# Mutating a minibinder against an SMI1/KNR4 family protein

A tryptophan sits on a β-strand of this bacterial SMI1/KNR4 family protein, in a site it shares with a tyrosine, a phenylalanine and several acidic residues. An 89-residue minibinder lays its second and third helices across this surface. All structures and outcomes here are model predictions, unverified by experiment.

Target sequence: MIPYGLSPDQFCQRYRRHLQRTTPTTIDKFRTLLARALPDEPLTGEVQLFLGEDGLDVPEAWLYLSGENNKVDASDPTLFAGKAMDLQLGLQSIPEFDLAYFEGDFGGVTLMANTLKSWLAECWWKAGGWSWPVALTLAVHDGFDDGERIALTETA

Starting binder sequence: SSEFQQKVEDEFFELIEKFKEKEKIRKFLKRLLRPARYRFEKAEEEGGGDDGVDPDDIYNMFASEINIFISQNNISSDEQKDLFKLVNL

Predicted structure:
């Protein structure tokens, strides 16, 4: 258990260090995604991070893709059956922080959500995602974070 | 809030209860439910309600994720049949 006493900056750095263990795998999975064929149409999309009812679950990332001609079933060679997919990043459970970080005025849930969102965007950009021809944004579901969407691609 | 959304959620909860002793299946269903709810939430924001969600998009997403889950786990034929109820509501 990580005892209470970290500053907000130290708390975020501790969580970012935890996430860094998964960085190589996450970049590799994004590179595989970026190599997939896309429908021949303008595409918009979003990555949604699901953190659970209290924001403390193992994070899950889902990709949602829109397009007028993107009528995909499971047998379609285009990327997106049902216009959505679990990115299956295999993200780790949160560190064993003292519950005091998540109670009262410390705001640990929001700090972790913002740190996770920023870290995931960095992995996407390191994978070469900025130039992907999908207008793609990243957001945290359920409002645990600062509420800001991150543009993952130039056209976003 | 839509009739289709209610059918989807009712089937999820029925399956989650049925598989409460099968941890892998129960966890998979809970993981899939949340993104499914997001699809309905998104459609409601866009003013569509029932008419804003194409059931085929939902069923195709479920079919794809169920097939991946089955390929990664040892899921019996009876269990597979139950899971695929989600794609013909």
């Amino acid at each position: 258990m990580i005892p209470y006493g970290l500053s907000p900056d130290q708390f975020c750095q501790r969580y970012r260090r935890h996430l860094q263990r998964t960085t190589p795998t996450t970049i590799d999975k994004f590179r595989t995604l970026l190599a997939r064929a896309l429908p021949d149409e303008p595409l918009t999309g979003e990555v949604q991070l699901f953190l659970g009812e209290d924001g403390l679950d193992v994070p899950e990332a889902w990709l949602y893709l829109s397009g007028e001609n993107n009528k995909v079933d499971a047998s379609d060679p285009t990327l997106f059956a049902g216009k959505a997919m679990d990115l299956q990043l295999g993200l780790q459970s949160i560190p064993e922080f003292d519950l005091a970080y998540f109670e009262g005025d410390f705001g640990g849930v929001t700090l972790m959500a913002n740190t996770l969102k920023s870290w995931l965007a960095e992995c996407w950009w390191k994978a070469g995602g900025w130039s992907w021809p999908v207008a793609l944004t990243l957001a945290v579901h359920d409002g645990f974070d600062d509420g800001e969407r991150i543009a993952l691609t130039e056209t976003a | 809030s839509s009739e289709f959304q209610q059918k989807v959620e009712d089937e999820f909860f029925e399956l989650i209860e049925k598989f409460k002793e099968k941890e892998k299946i129960r966890k998979f269903l809970k993981r899939l439910l949340r993104p499914a709810r997001y699809r309905f939430e998104k459609a409601e924001e866009e003013g569509g309600g029932d008419d804003g969600v194409d059931p085929d998009d939902i069923y195709n997403m479920f079919a794809s994720e169920i097939n991946i889950f089955i390929s990664q786990n040892n899921i019996s034929s009876d269990e597979q049949k139950d899971l695929f109820k989600l794609v013909n509501l």

At the start, binder L32, P35, M61 and E65 touch that tryptophan, target W62. Binder Y38 lies against target F50 and Y64, while binder R31 and R34 reach target E60 and D57, respectively. Each trial mutates the parent sequence, the best design so far, and is compared with it.

## Trial 1: F69L

F69L, in helix 3, is predicted to improve binding. Neither phenylalanine nor the smaller leucine keeps in contact with the target, so any benefit is probably indirect, perhaps through the binder's own packing. Elsewhere, binder R34 trades its salt bridge with target D57 for one with target D142. The mutation joins the parent sequence.

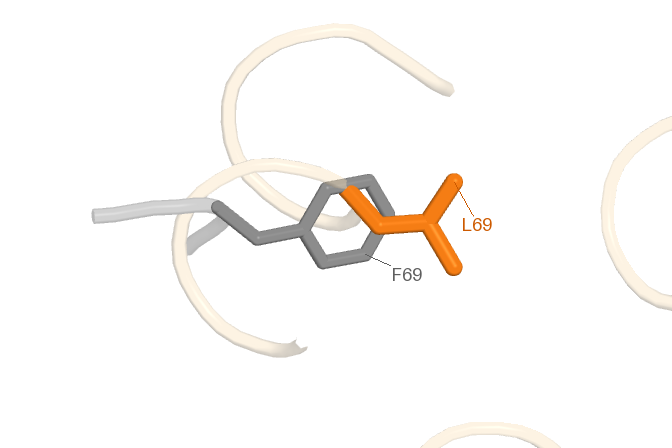
F69L is shown with no target residue close enough to draw; close-ups color the old side chain gray, the new one orange and target residues blue. Each close-up shows one of several predicted models, with close polar atoms joined by dashes; the description keeps to bonds found in a majority of the models.

## Trial 2: M61N

With M61N, also in helix 3, the design ranks far lower. Methionine rests against target W62 and A84, whereas the asparagine variant cannot be placed reliably on the target. A short, polar amide is probably a poor substitute for a flexible, nonpolar chain that can follow the tryptophan ring. M61 stays.

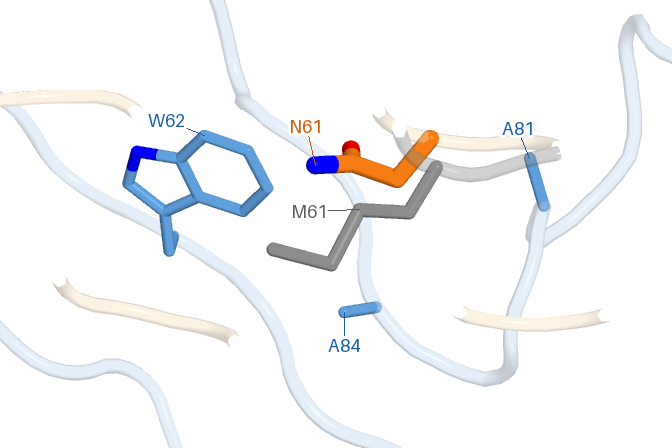
M61N is laid onto the earlier design's pose, with target W62, A81 and A84.

## Trial 3: R31N/P35W/R39H

These three helix 2 mutations are predicted to destabilize the complex greatly. In the parent sequence, R31 forms salt bridges with target E60 and D86, P35 lies against target F50 and W62, and R39 hydrogen-bonds to the backbone of target G82.

The variant docks differently: N31 meets target W125, G128 and W130, while W35 and H39 only graze the area around target E122. Lost charge and added bulk could both contribute, but their effects cannot be separated. All three are dropped.

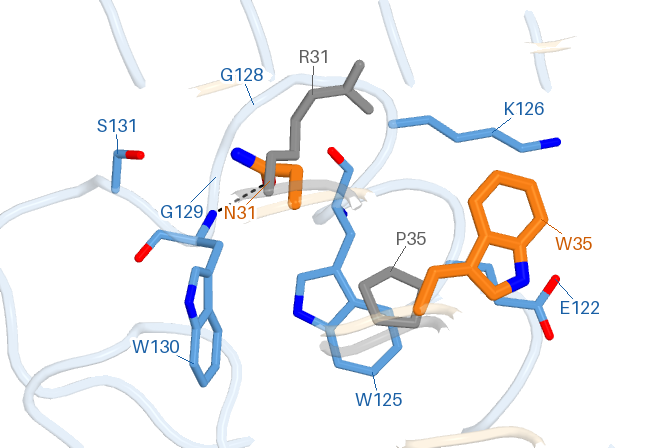
R31N and P35W are shown with the old binder laid onto the new pose, alongside target E122, W125, K126, G128, G129, W130 and S131.

## Trial 4: Y38E

Y38E, in helix 2, is predicted to impair binding severely. The tyrosine hydrogen-bonds to target E46 and Q48 and nestles against target F50, Y64 and H141. With glutamate, no dependable binding arrangement emerges. The likely cost is twofold: the aromatic surface disappears, and a negative charge arrives near target E46. Tyrosine is retained.

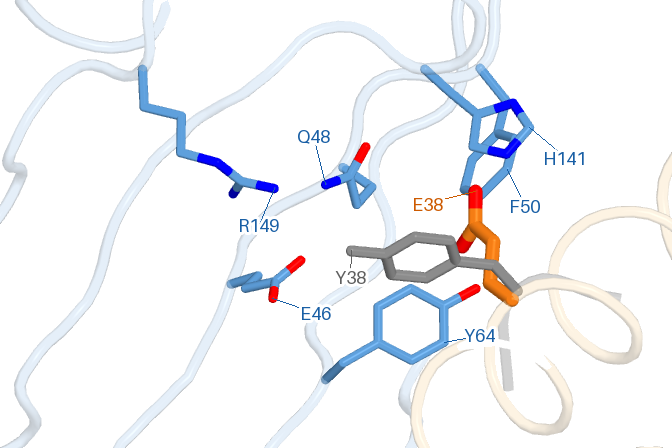
Y38E is laid onto the earlier design's pose, with target E46, Q48, F50, Y64, H141 and R149.

## Trial 5: E46N

Making E46N in the binder's helix 2 leaves the ranking about the same. The glutamate's hydrogen bond to target S66 goes, and asparagine finds no lasting partner. That bond appears dispensable, although other changes, such as a restored hydrogen bond from binder E41 to target H141, may offset its loss. The parent sequence is unchanged.

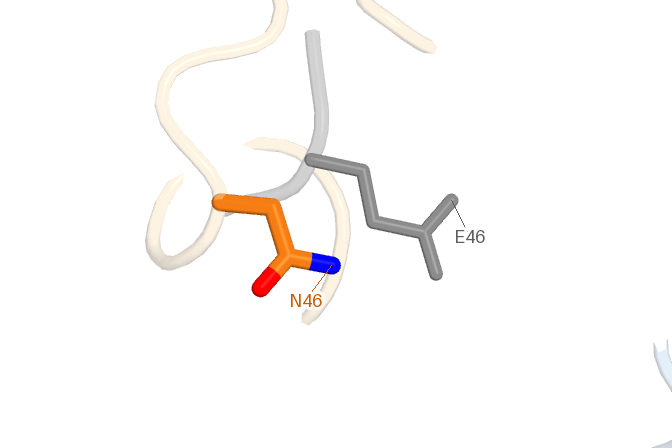
Binder E46N is shown with the old binder laid onto the new pose and no target residue near enough to draw.

## Trial 6: R31H/M61Q/E65Q

This combination, spanning helices 2 and 3, ranks much lower. It replaces the arginine that pairs with target E60 and D86, the methionine on target W62 and A84, and a glutamate touching target W62 and D86. The variant's position on the target becomes uncertain.

Neutralizing E65 might ease repulsion from target D86, but any such benefit is hidden by the overall loss. No single mutation can be blamed, and none is kept.

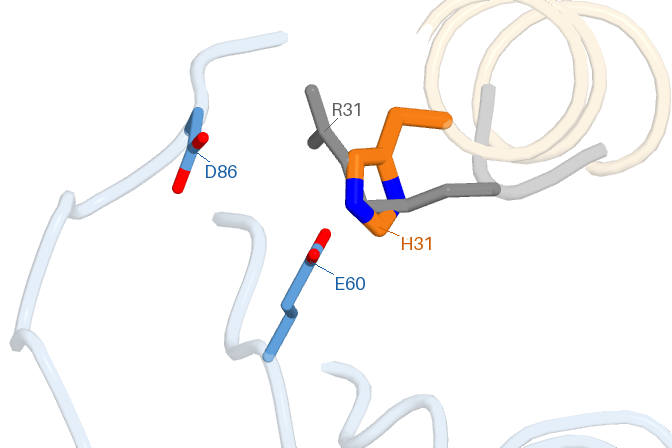
R31H is shown with target E60 and D86.

## Trial 7: R31H/P35A/D54Q

A large destabilization of the complex is predicted for R31H/P35A/D54Q. The mutations remove the side chains that bridge from binder R31 to target E60 and D86, and from binder loop residue D54 to target K71. They also shrink position 35, beside target F50 and W62. The model finds no convincing placement. Histidine, shorter than arginine and mostly neutral, is a plausible suspect, but it is not tested alone. The set is discarded.

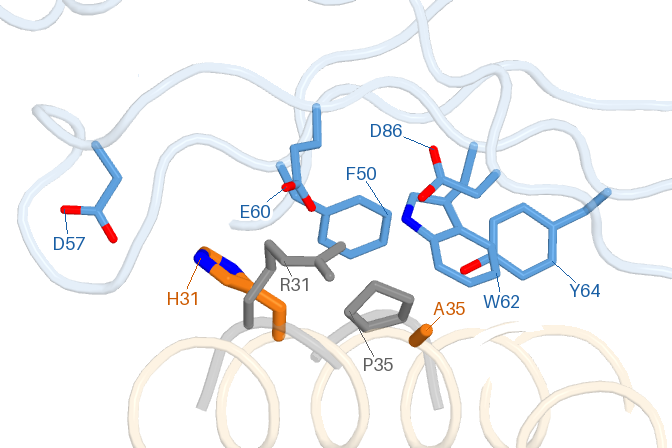
R31H and P35A are laid onto the earlier design's pose, with target F50, D57, E60, W62, Y64 and D86.

## Trial 8: Y38D

The Y38D variant ranks far below the parent sequence. As with glutamate, its docking is unresolved. Aspartate is shorter still, and probably can neither cover target F50 and Y64 nor reproduce tyrosine's hydrogen bonds to target E46 and Q48. Both results suggest that an acid is unsuitable here, though they do not separate charge from shape. Y38 remains.

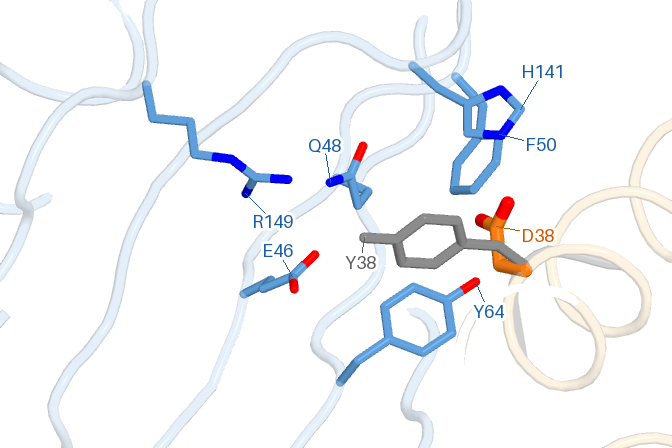
Y38D is laid onto the earlier design's pose, with target E46, Q48, F50, Y64, H141 and R149.

## Trial 9: P35G

P35G, in helix 2, is predicted to stabilize the complex. Glycine gives up proline's contacts with target F50 and W62 but preserves the backbone hydrogen bond to target Y64. Binder R34 now forms salt bridges with target D57 and E60, while binder R31 loses its bridge to the latter.

Removing the proline ring may let the helix settle more comfortably on the aromatic surface, or may relieve strain within the helix. Either way, more side-chain contact is not always better. G35 is carried forward.

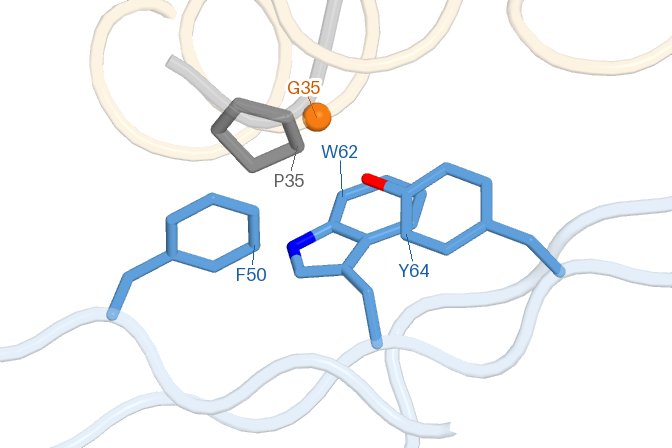
P35G is shown with target F50, W62 and Y64.

## Trial 10: R39L

Predicted binding is greatly impaired by R39L, one helical turn along. Arginine touches target Y64 and hydrogen-bonds to the backbone of target G82. Leucine keeps the Y64 contact and adds one with target A84, but its side chain cannot donate a hydrogen bond. The extra nonpolar contact apparently fails to replace that polar anchor, so R39 stays.

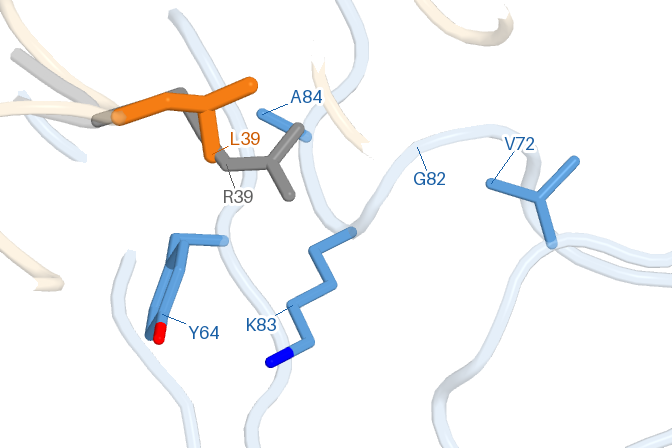
R39L is shown with target Y64, V72, G82, K83 and A84.

## Trial 11: G35F

G35F sends the design far down the ranking. Glycine's backbone hydrogen-bonds to target Y64, but with phenylalanine the model cannot settle on a docked structure. Another ring might seem suited to an aromatic patch, yet the helix probably passes too close to leave room for it. This fits the gain from glycine and the loss with the combination containing P35W. Glycine is kept.

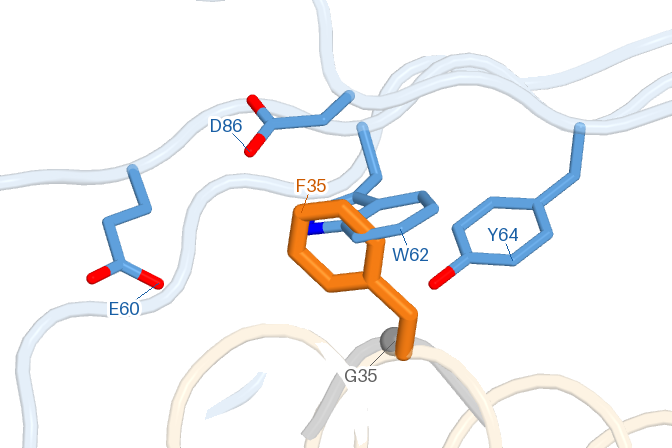
G35F is laid onto the earlier design's pose, with target E60, W62, Y64 and D86.

## Trial 12: S1M/R26K/I68K

Together, S1M/R26K/I68K rank higher. Position 1, at the N-terminus, and position 26, in helix 2, make no sustained target contact before or after. In helix 3, I68 only brushes target Q88, whereas K68 hydrogen-bonds to the backbone of target D86. Binder R31 also regains its salt bridge with target E60, and binder Q72 hydrogen-bonds to target Q88.

Lysine's long, positive side chain plausibly suits this acidic edge, but the gain can only be assigned to the set. All three enter the parent sequence.

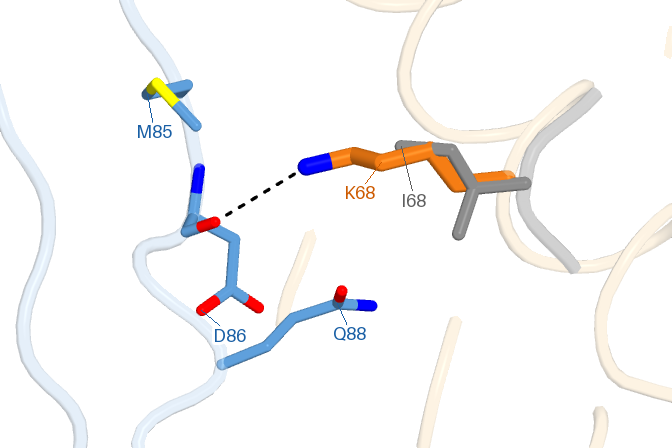
I68K is shown with target M85, D86 and Q88.

## Trial 13: N67R

N67R, in helix 3, is predicted to destabilize the complex substantially. Neither side chain holds a target contact, yet the binder shifts. Binder R31 and R34 lose their salt bridges with target D86 and D57, respectively, while binder K27 and K30 pair with target D57 and E53. The new pairs seem poor compensation, and the contacts do not reveal why the shift occurs. N67 is retained.

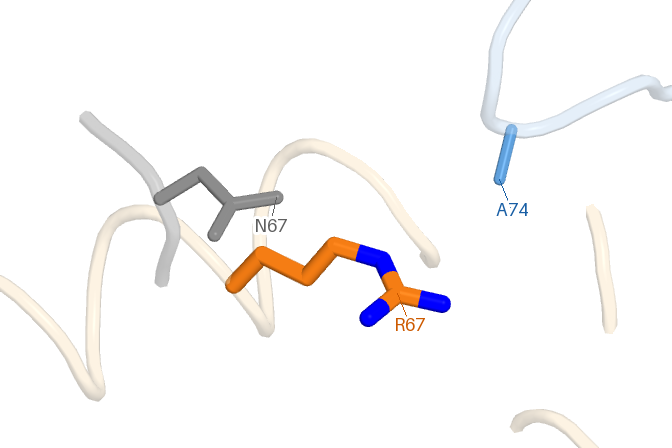
N67R is shown with target A74.

## Trial 14: G52A

The ranking is essentially unmoved by G52A, in the binder loop between helices 2 and 3. Neither residue engages the target steadily, and the loop appears to tolerate the added methyl group. With nothing gained, the parent sequence stands.

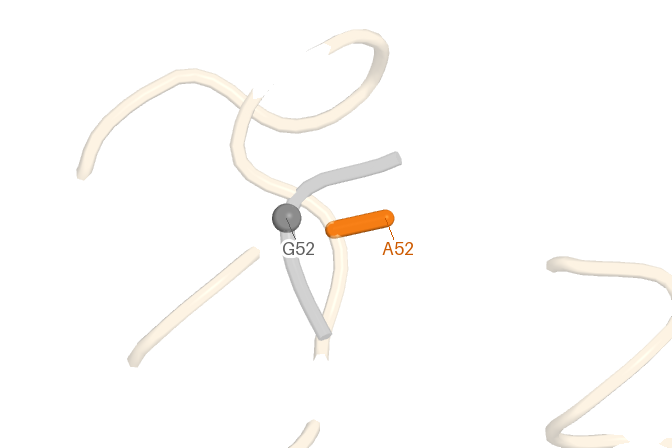
Binder G52A is shown with no target residue close enough to draw.

## Trial 15: E45R

For E45R, in helix 2, the prediction is sharply impaired binding. Position 45 has no persistent target partner with either charge, but the binder moves. Binder R34 loses its salt bridge with target D57, and binder E65 and K68 lose contacts with target D86. The charge reversal may disturb the electrostatics within or around the binder, though the contacts leave the cause open. E45 stays.

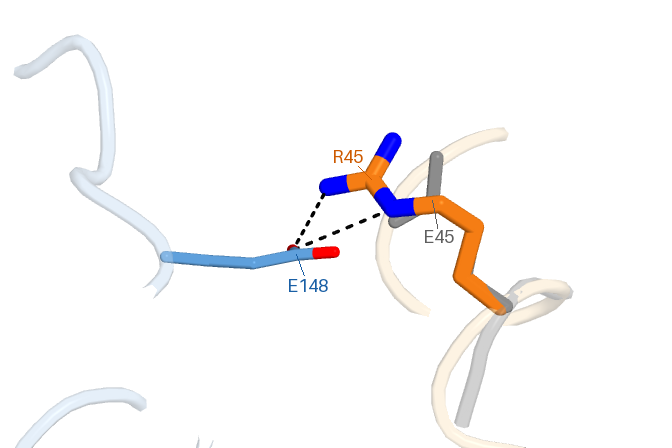
E45R is shown with the old binder laid onto the new pose, alongside target E148.

## Trial 16: R31Y/E41N/E65N

This set, across helices 2 and 3, ranks far lower. In the parent sequence, R31 bridges to target E60 and D86, E41 hydrogen-bonds to target H141, and E65 touches target W62 and bonds to the backbone of target D86. The variant has no reliable placement. Tyrosine lacks arginine's charge, and the shorter asparagines may fall short of their partners, but the individual effects are unknown. None is adopted.

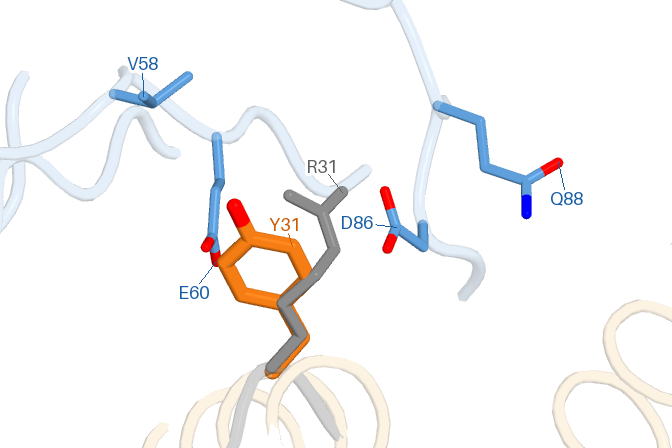
R31Y is laid onto the earlier design's pose, with target V58, E60, D86 and Q88.

## The final design

The best design comes from trial 12 and carries S1M/R26K/P35G/I68K/F69L. It ranks far higher than the starting binder, and its interface is predicted with confidence.

Final binder sequence: MSEFQQKVEDEFFELIEKFKEKEKIKKFLKRLLRGARYRFEKAEEEGGGDDGVDPDDIYNMFASEINKLISQNNISSDEQKDLFKLVNL

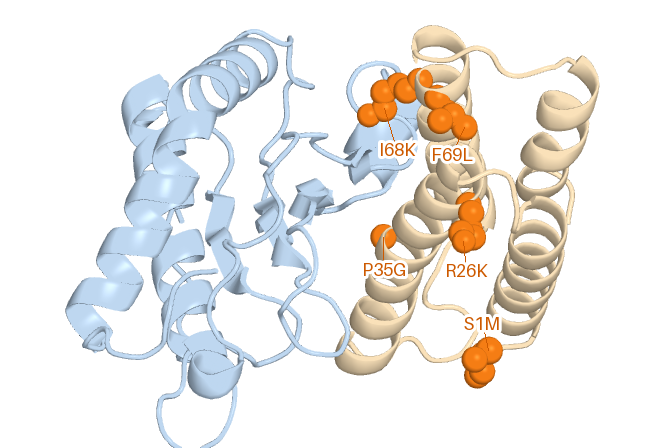
The whole final complex is shown with the target pale blue, the binder pale orange and side chains that differ from the start as orange spheres.

## What this target wants from a binder

The predictions favor a binder that fits closely over target F50, W62 and Y64. Single mutations support tyrosine at binder position 38, combining a ring with hydrogen bonds, nonpolar methionine at 61, and glycine at 35, where space seems scarce. They also support arginine at 39, which reaches the backbone of target G82.

Around this core, the favored design meets target D57, E60 and D86 with binder R31, R34 and K68, and hydrogen-bonds through binder E41, E65 and Q72. This evidence is less direct, since none of these positions is mutated alone, although every combination replacing R31 ranks far lower. Away from the interface, leucine is preferred to phenylalanine at binder position 69.

The binder substitutions to avoid, by these predictions, are acids at 38, large rings at 35, a short polar residue at 61 and leucine at 39. Positive charge is not welcome everywhere: arginine at 45 or 67 shifts the modelled binder and ranks far lower, even without a steady target contact of its own.